User: The target is a CheY-like chemotaxis protein from Mangrovibacterium: MIVVDSLKILIAEDVESNFLYLNAVLSKIKAEIVWAKNGREAVELFKKHENFDLILMDLQMPEMNGYEATRLIKSINPNIRIIAQTAFAMAEDRAKALEAGCDEYLAKPIRSKDLLNLVEKFMHV

The starting binder is a nanobody: QVQLVESGGGSVQAGGSLRLSCAASGKEVTIRLLGWFRQAPGKEREGVAALLPVQDITYYADSVKGRFTVSLDNAKNTVYLQMNSLKPEDTALYYCAAGSSLLRPPLSESNYDYWGQGTQVTVSA

In silico complex, binder last:
């Protein structure tokens, strides 16, 4: 028999106020939100067999930065879509994000319309 | 193992209607995406309709848009495809499918882990 479940988004963000903002914006999508407070926690939550449909990854986090976390997660599932969040929008920073396997990125401060448009594109909602 | 069993196929004149059913039984599985696919003789299997049950969002191939409706009766664990204004080109073997993640567009076969064996729909001119 089948049990229906919500789409699930992993948000890797070490700053609580940033997480709360992203969570509020994304509440409109009816997706389940899981918060990882650093890169190591993001990898651990991804491995716990949680079935994530999308990841929002802050590239600058303590413990394990978002580049390292992205590489590890993509090595486990290369098909997972990862949107990078970055305060640094230089060409070199974009190249590093793409090299790590990010599918898109958003420069901080993140505007709600830009986030929703990109999430809707990747989750087809 | 979860089992998906289609029924409701048959022969109908052009302009007629059919309702396909897909009963889910057996081992419990968690899903986020339900779909209907079809394969006409000599052609590759194609996506026809998809449903995101929690989001209550549907997708349809352009060739069936406005004529076909996908739905879920969660209490009966049964997926439906209502097919109206049938045309000879709708003749195909129709498959029910379920997916546990949405990593590709909803009508992409790669999203779907569980498949029925199909029910034949034949539409005469």
């Amino acid at each position: 028999m089948i049990v229906v479940d919500s789409l699930k988004i992993l948000i890797a963000e070490d700053v609580e106020s940033n997480f709360l903002y992203l969570n509020a914006v994304l509440s409109k999508i009816k997706a389940e939100i899981v918060w990882a407070k650093n890169g190591r926690e993001a990898v651990e939550l991804f491995k716990k067999h949680e079935n994530f449909d999308l990841i929002l990854m802050d590239l600058q986090m303590p413990e394990m930065n978002g580049y390292e976390a992205t590489r590890l997660i993509k090595s486990i599932n290369p098909n997972i879509r990862i949107i990078a969040q970055t305060a640094f929008a230089m060409a070199e920073d974009r190249a590093k994000a793409l090299e790590a396997g990010c599918d898109e990125y958003l420069a901080k401060p993140i505007r709600s319309k830009d986030l929703l448009n990109l999430v809707e594109k990747f989750m087809h909602v | 193992q979860v089992q998906l069993v289609e029924s409701g196929g048959g022969s109908v004149q052009a302009g007629g209607s059919l309702r396909l059913s897909c009963a889910a039984s057996g081992k419990e599985v968690t899903i986020r995406l339900l779909g209907w696919f079809r394969q006409a003789p000599g052609k590759e299997r194609e996506g026809v309709a998809a449903l995101l049950p929690v989001q209550d969002i549907t997708y349809y191939a352009d060739s069936v848009k406005g004529r076909f409706t996908v739905s879920l009766d969660n209490a009966k664990n049964t997926v439906y495809l209502q097919m109206n204004s049938l045309k000879p080109e709708d003749t195909a073997l129709y498959y029910c499918a379920a997916g546990s993640s949405l990593l590709r567009p909803p009508l992409s076969e790669s999203n779907y882990d569980y498949w029925g064996q199909g029910t034949q729909v034949t539409v005469s001119a």

How does it sit on the target?

Reply: With residues numbered sequentially along each chain, not by an antibody scheme, CDR1 pairs backbone to backbone with target M1, V3 and D5, and its R32 forms salt bridges with target D5 and D53. CDR2 covers target V4 through L7 and reaches the C-terminal H124 and V125. CDR3 lies against target L7, D53, N79, I80, M123 and H124. All structures and binding outcomes here are computed, not measured.

User: The first trial is R32Y+Y59L. Is it a gain, a loss or neutral for binding?

Reply: A large predicted loss. Besides its salt bridges, binder R32 hydrogen-bonds to the backbone of target S6 and N51, while binder Y59 in CDR2 bonds to that of target H124. Tyrosine lacks the charge, and leucine lacks the hydroxyl. The variant cannot be placed reliably on the target, and either mutation could be responsible.

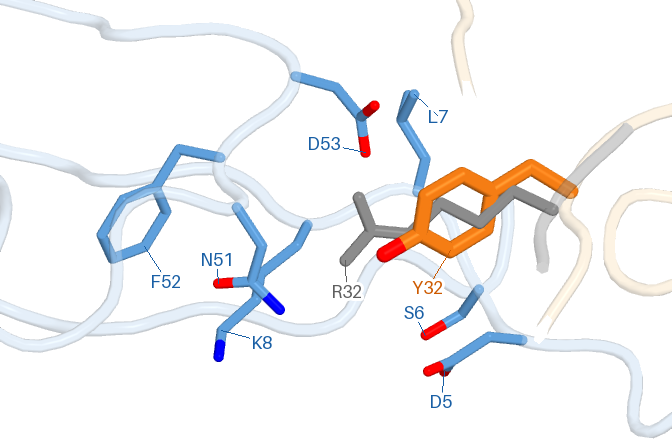
R32Y is shown with the old side chain gray, the new one orange, and target residues including D5, N51 and D53 blue. Dashes in these pictures mark polar contacts in a single prediction; the text counts only contacts that most of the models share.

User: Would S100K disrupt binding?

Reply: No, it is predicted to enhance it. Binder S100 in CDR3 has no consistent contact, whereas the longer lysine reaches target N51, and binder R32 now also touches target K8. The added reach may explain the gain. S100K is carried forward.

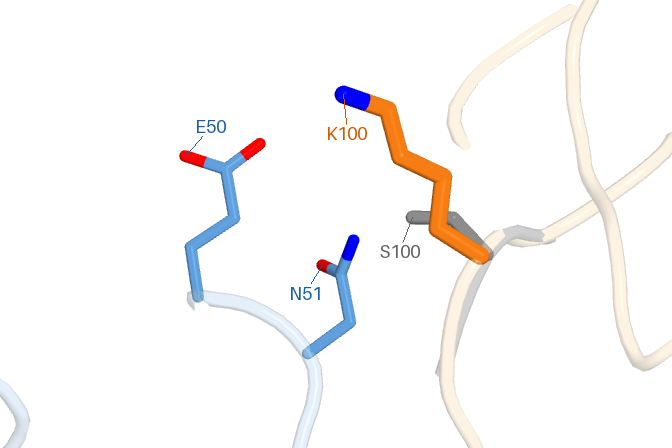
S100K is shown with target E50 and N51.

User: Gain, loss or no change from adding R32Y alone?

Reply: A large computed loss, again with no dependable binding arrangement, so this mutation is damaging without Y59L. A neutral, bulky ring probably cannot replace a flexible positive side chain beside the acidic target D5 and D53.

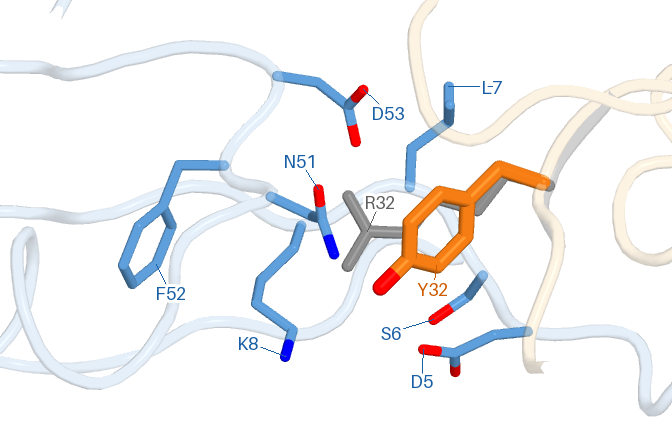
R32Y is laid onto the earlier design's pose near target D5, N51 and D53.

User: Would P53F+L102K hurt the binder's grip?

Reply: Yes, it is expected to weaken binding greatly. Binder P53 in CDR2 rests on target V4, while binder L102 in CDR3 sits against target L7 and H124. The variant has no trustworthy placement. Phenylalanine might crowd its site, or lysine might put charge into a nonpolar contact, but the trial cannot separate them.

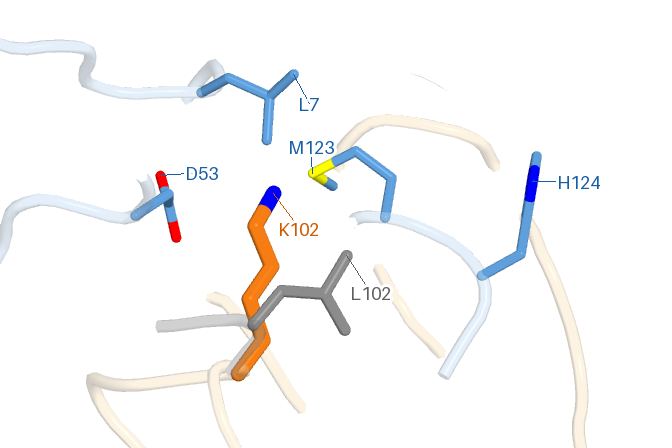
L102K is shown with target L7, D53, M123 and H124.

User: Is the P105K variant a stronger binder than the best design so far, or a weaker one?

Reply: A weaker one, as modelled. This CDR3 position touches target H124 with either residue, and binder L102 even adds contact with target M123. The contacts do not explain the loss, though proline's rigidity may help shape the loop.

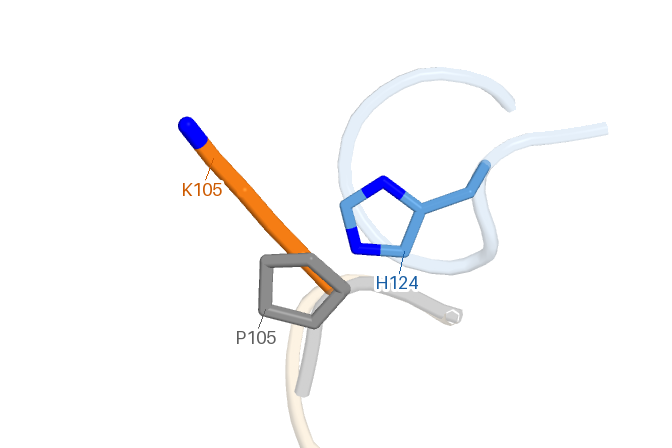
P105K is shown beside target H124.

User: How would you label E28P+R32K: gain, loss or neutral?

Reply: A predicted gain. In CDR1, position 28 shifts its contact from target V3 to M1. Binder K32 keeps the salt bridge to target D53 and the bond to the N51 backbone, but gives up the D5 bridge and the S6 bond. It also avoids arginine's closeness to the positive target K8, which may ease repulsion. Elsewhere, binder V2 meets target M1, and binder Q55 bonds to target S6. This trial cannot divide the credit, and both mutations are kept.

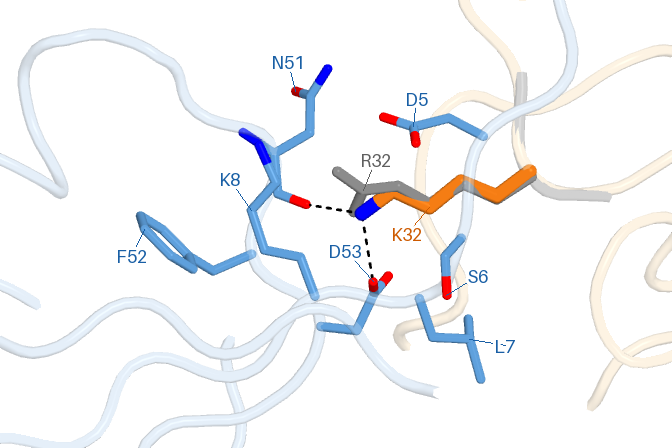
R32K is shown with target residues including D5, K8, N51 and D53.

User: Would Q55I+L102R disrupt binding?

Reply: Yes, predicted binding is badly disrupted, and no reliable complex emerges. Binder Q55 in CDR2 hydrogen-bonds to target S6 and the K30 backbone, which an isoleucine side chain cannot do. Arginine brings charge to where binder L102 meets target L7. Both positive replacements for L102 fare poorly, but each comes with another mutation.

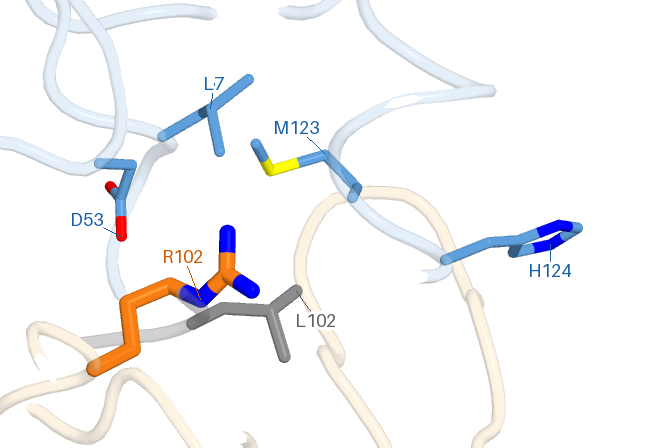
L102R is shown with target L7, D53, M123 and H124.

User: Gain, loss or no change from I31P+P106S?

Reply: A computed loss. Binder I31 in CDR1 pairs with the backbone of target V3 and D5. Proline has no amide hydrogen, which probably explains why the V3 bond disappears. In CDR3, position 106 trades contact with target H124 for hydrogen bonds to M123. Binder S25 and G26 also lose their bonds to target M1, although binder A24 gains one. Either mutation could contribute.

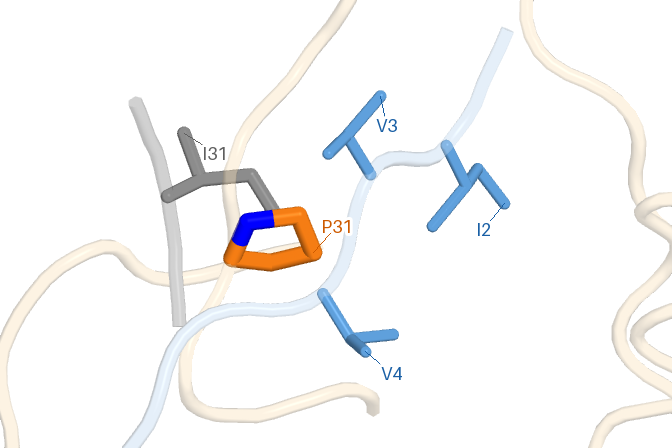
I31P is shown with target I2, V3 and V4.

User: Would K32H hurt the binder's grip?

Reply: Yes, the modelled grip weakens sharply, and the binder's position becomes uncertain. Histidine is shorter than lysine and mostly uncharged at neutral pH, so it probably cannot maintain the salt bridge to target D53.

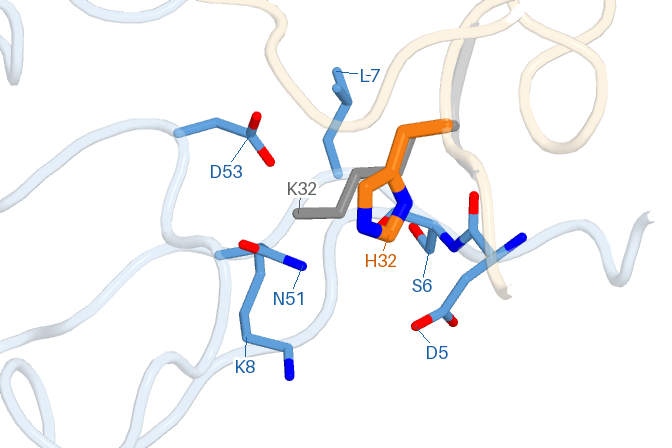
K32H is laid onto the earlier design's pose near target D5, N51 and D53.

User: Does going back with K32R make a stronger binder or a weaker one?

Reply: A weaker one, by prediction. Arginine restores the bridge to target D5 and the bond to S6, and binder L103 gains a backbone bond to target R81. Yet arginine again sits near target K8, and that repulsion may outweigh the extra bonds. With binder P28 held constant, this trial isolates a preference for lysine.

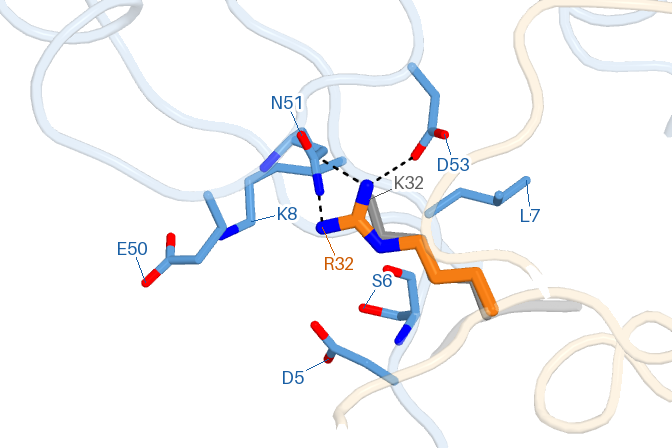
K32R is shown with target residues including D5, S6, K8 and D53.

User: Is I31V+R104F a gain, a loss or neutral?

Reply: A predicted gain. Binder V31, branched and strand-friendly like isoleucine, preserves the contact with target I2 and the backbone pairing with V3 and D5. In CDR3, F104 still lies against target N79, but lacks arginine's hydrogen bonds to N79 and H124 and its positive charge near target R81. Less repulsion is a plausible reason, though neither mutation is tested alone. Both join the best design so far.

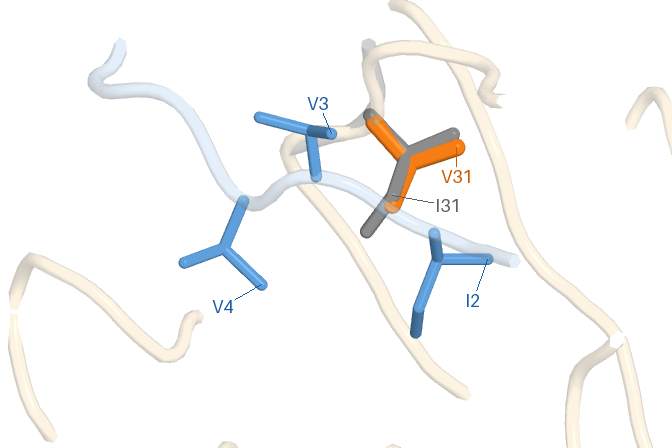
I31V is shown with target I2, V3 and V4.

User: Would P106L disrupt binding?

Reply: Yes, severely, according to the prediction. Binder P106 rests on target H124, whereas leucine meets M123 instead. Binder L102 also loses target H124, binder I57 moves from target V125 to M123, and binder K32 loses target L7. The spread of changes suggests that this proline helps seat the loops around the target's C-terminus.

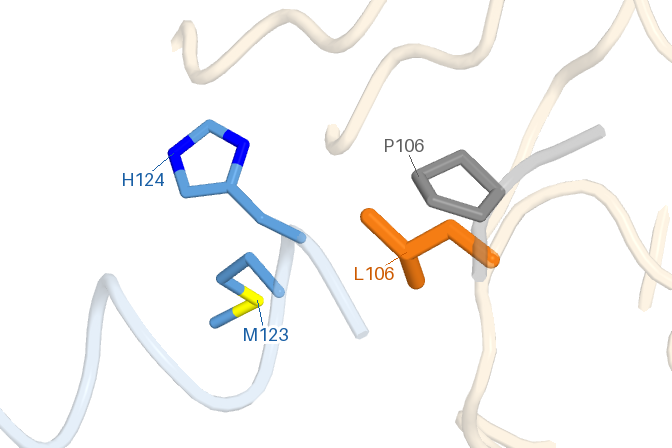
P106L is shown with target M123 and H124.

User: Gain, loss or no change from L52I+F104H?

Reply: A large modelled loss. Binder L52 in CDR2 presses against target L7, which the differently branched isoleucine only grazes. Histidine at binder 104 loses the packing against target N79 and makes a backbone bond to target H124 instead. Both sites lose packing, so either may be at fault.

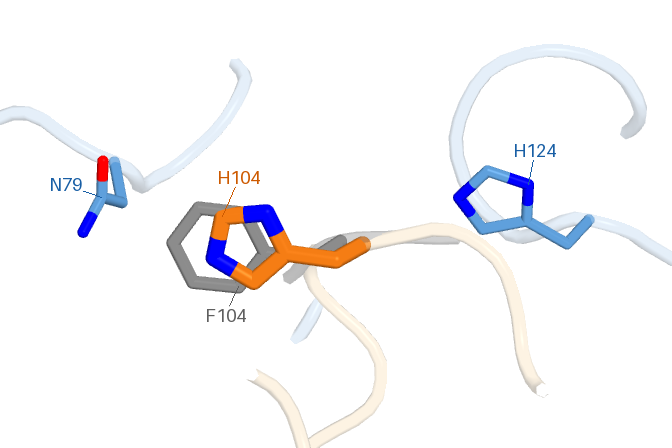
F104H is shown with target N79 and H124.

User: Would F104S hurt the binder's grip?

Reply: Yes, it is expected to weaken it. Serine leaves target N79 and only brushes H124, while binder P28 loses contact with target M1. Serine is uncharged too, so phenylalanine's broad surface seems to offer something beyond the absence of charge.

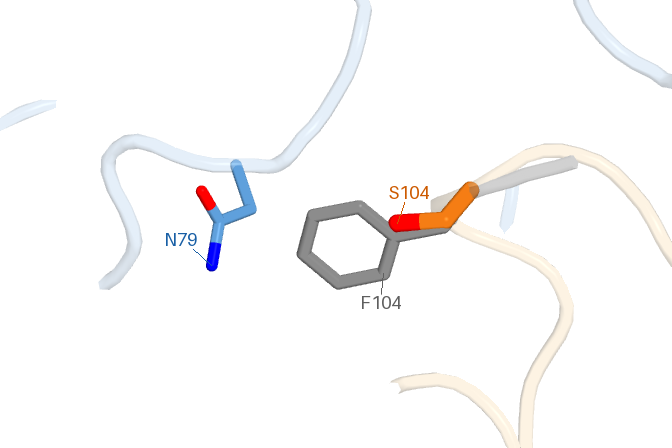
F104S is shown beside target N79.

User: Which describes S101L: stronger than the best design so far, or weaker?

Reply: Stronger, as computed. Binder S101 in CDR3 only skims target E50, N51 and D53, while leucine settles against N51. Even a polar residue offers surface to pack against, and the larger side chain probably covers it better. S101L is kept.

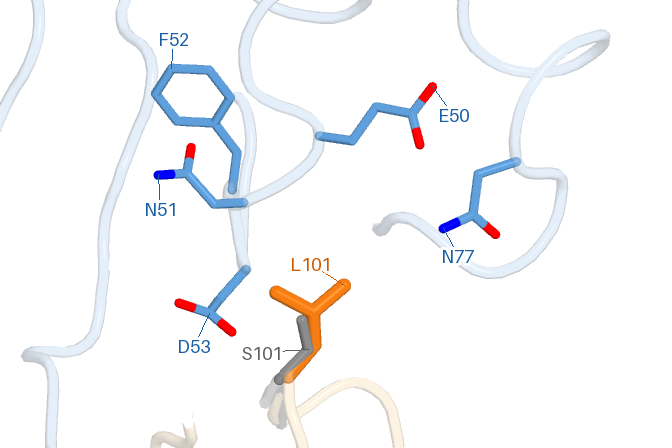
S101L is shown with target residues including E50, N51 and D53.

User: How would you label Y59G+L103E: gain, loss or neutral?

Reply: A large predicted loss. Glycine removes binder Y59's packing and hydrogen bond with target H124. Binder L103 lies across target D53, N79 and I80, but glutamate keeps only N79 while adding a bond to target N77, and its charge may be unwelcome near D53. Binder Q55 also loses its bond to target S6. Each mutation's share is unresolved.

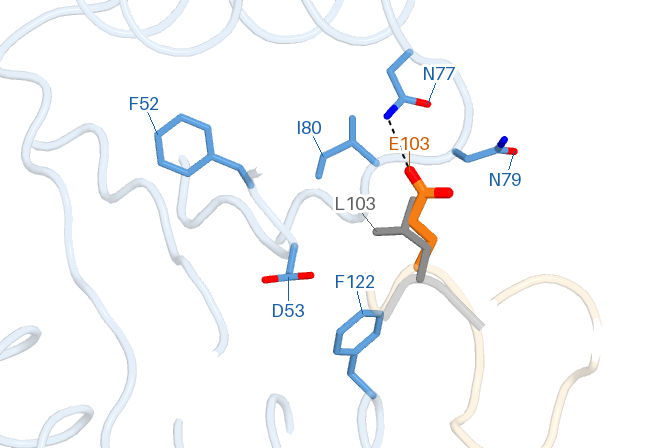
L103E is shown with target residues including D53, N77, N79 and I80.

User: Would F104P disrupt binding?

Reply: Yes, modelled binding falls steeply, with no credible placement to inspect. Proline removes the aromatic ring that covers target N79, and it may overconstrain a loop that already contains binder P105 and P106.

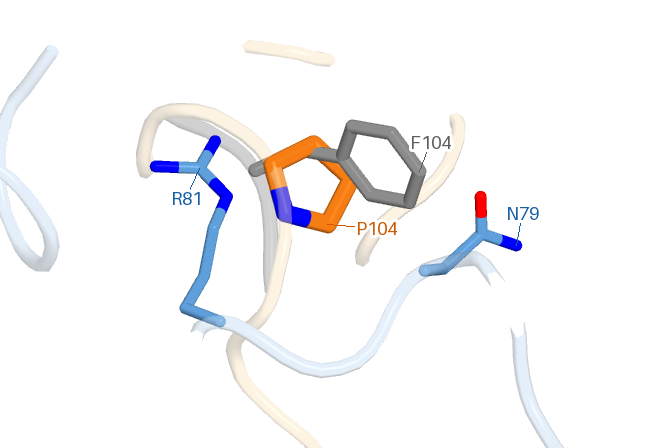
F104P is shown with target N79 and R81.

User: Which design is best overall?

Reply: The one carrying E28P+I31V+R32K+S100K+S101L+R104F: QVQLVESGGGSVQAGGSLRLSCAASGKPVTVKLLGWFRQAPGKEREGVAALLPVQDITYYADSVKGRFTVSLDNAKNTVYLQMNSLKPEDTALYYCAAGKLLLFPPLSESNYDYWGQGTQVTVSA

It is predicted to bind far better than the starting design, and its interface is modelled with confidence.

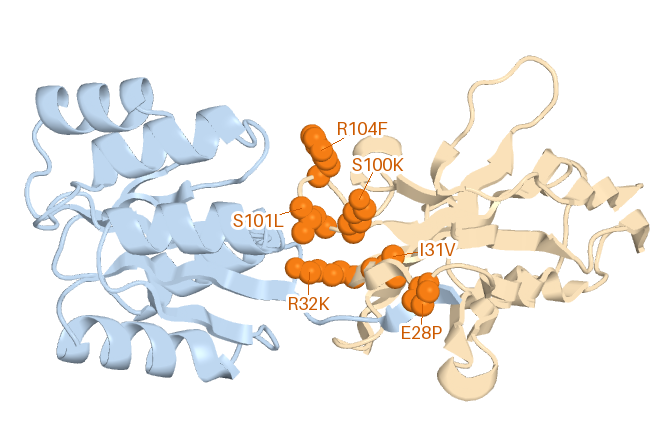
The final complex is shown with the target pale blue, the binder pale orange, and side chains that differ from the start as orange spheres.

User: What does this target want from a binder?

Reply: The predictions favor a CDR1 that pairs with the backbone of target M1, V3 and D5, with a branched nonpolar residue at binder 31 against target I2. At binder 32 they favor a flexible positive side chain reaching target D53, with lysine ahead of arginine and far ahead of histidine. Tyrosine also fares very poorly there.

In CDR3, they favor nonpolar bulk: L101 against target N51 and F104 against target N79, with P105 and P106 retained beside target H124. Binder K100 helps when introduced, although it has no steady contact in the final complex. Binder L52, P53, Q55, Y59, L102 and L103 all contact the target and look worth keeping, but the evidence comes only from paired mutations.

The predictions argue against replacing those CDR3 prolines or putting serine or proline at binder 104. More tentatively, they disfavor proline at binder 31, charge at binder 102 or 103, and arginine close to target K8 or R81, even when it brings extra hydrogen bonds.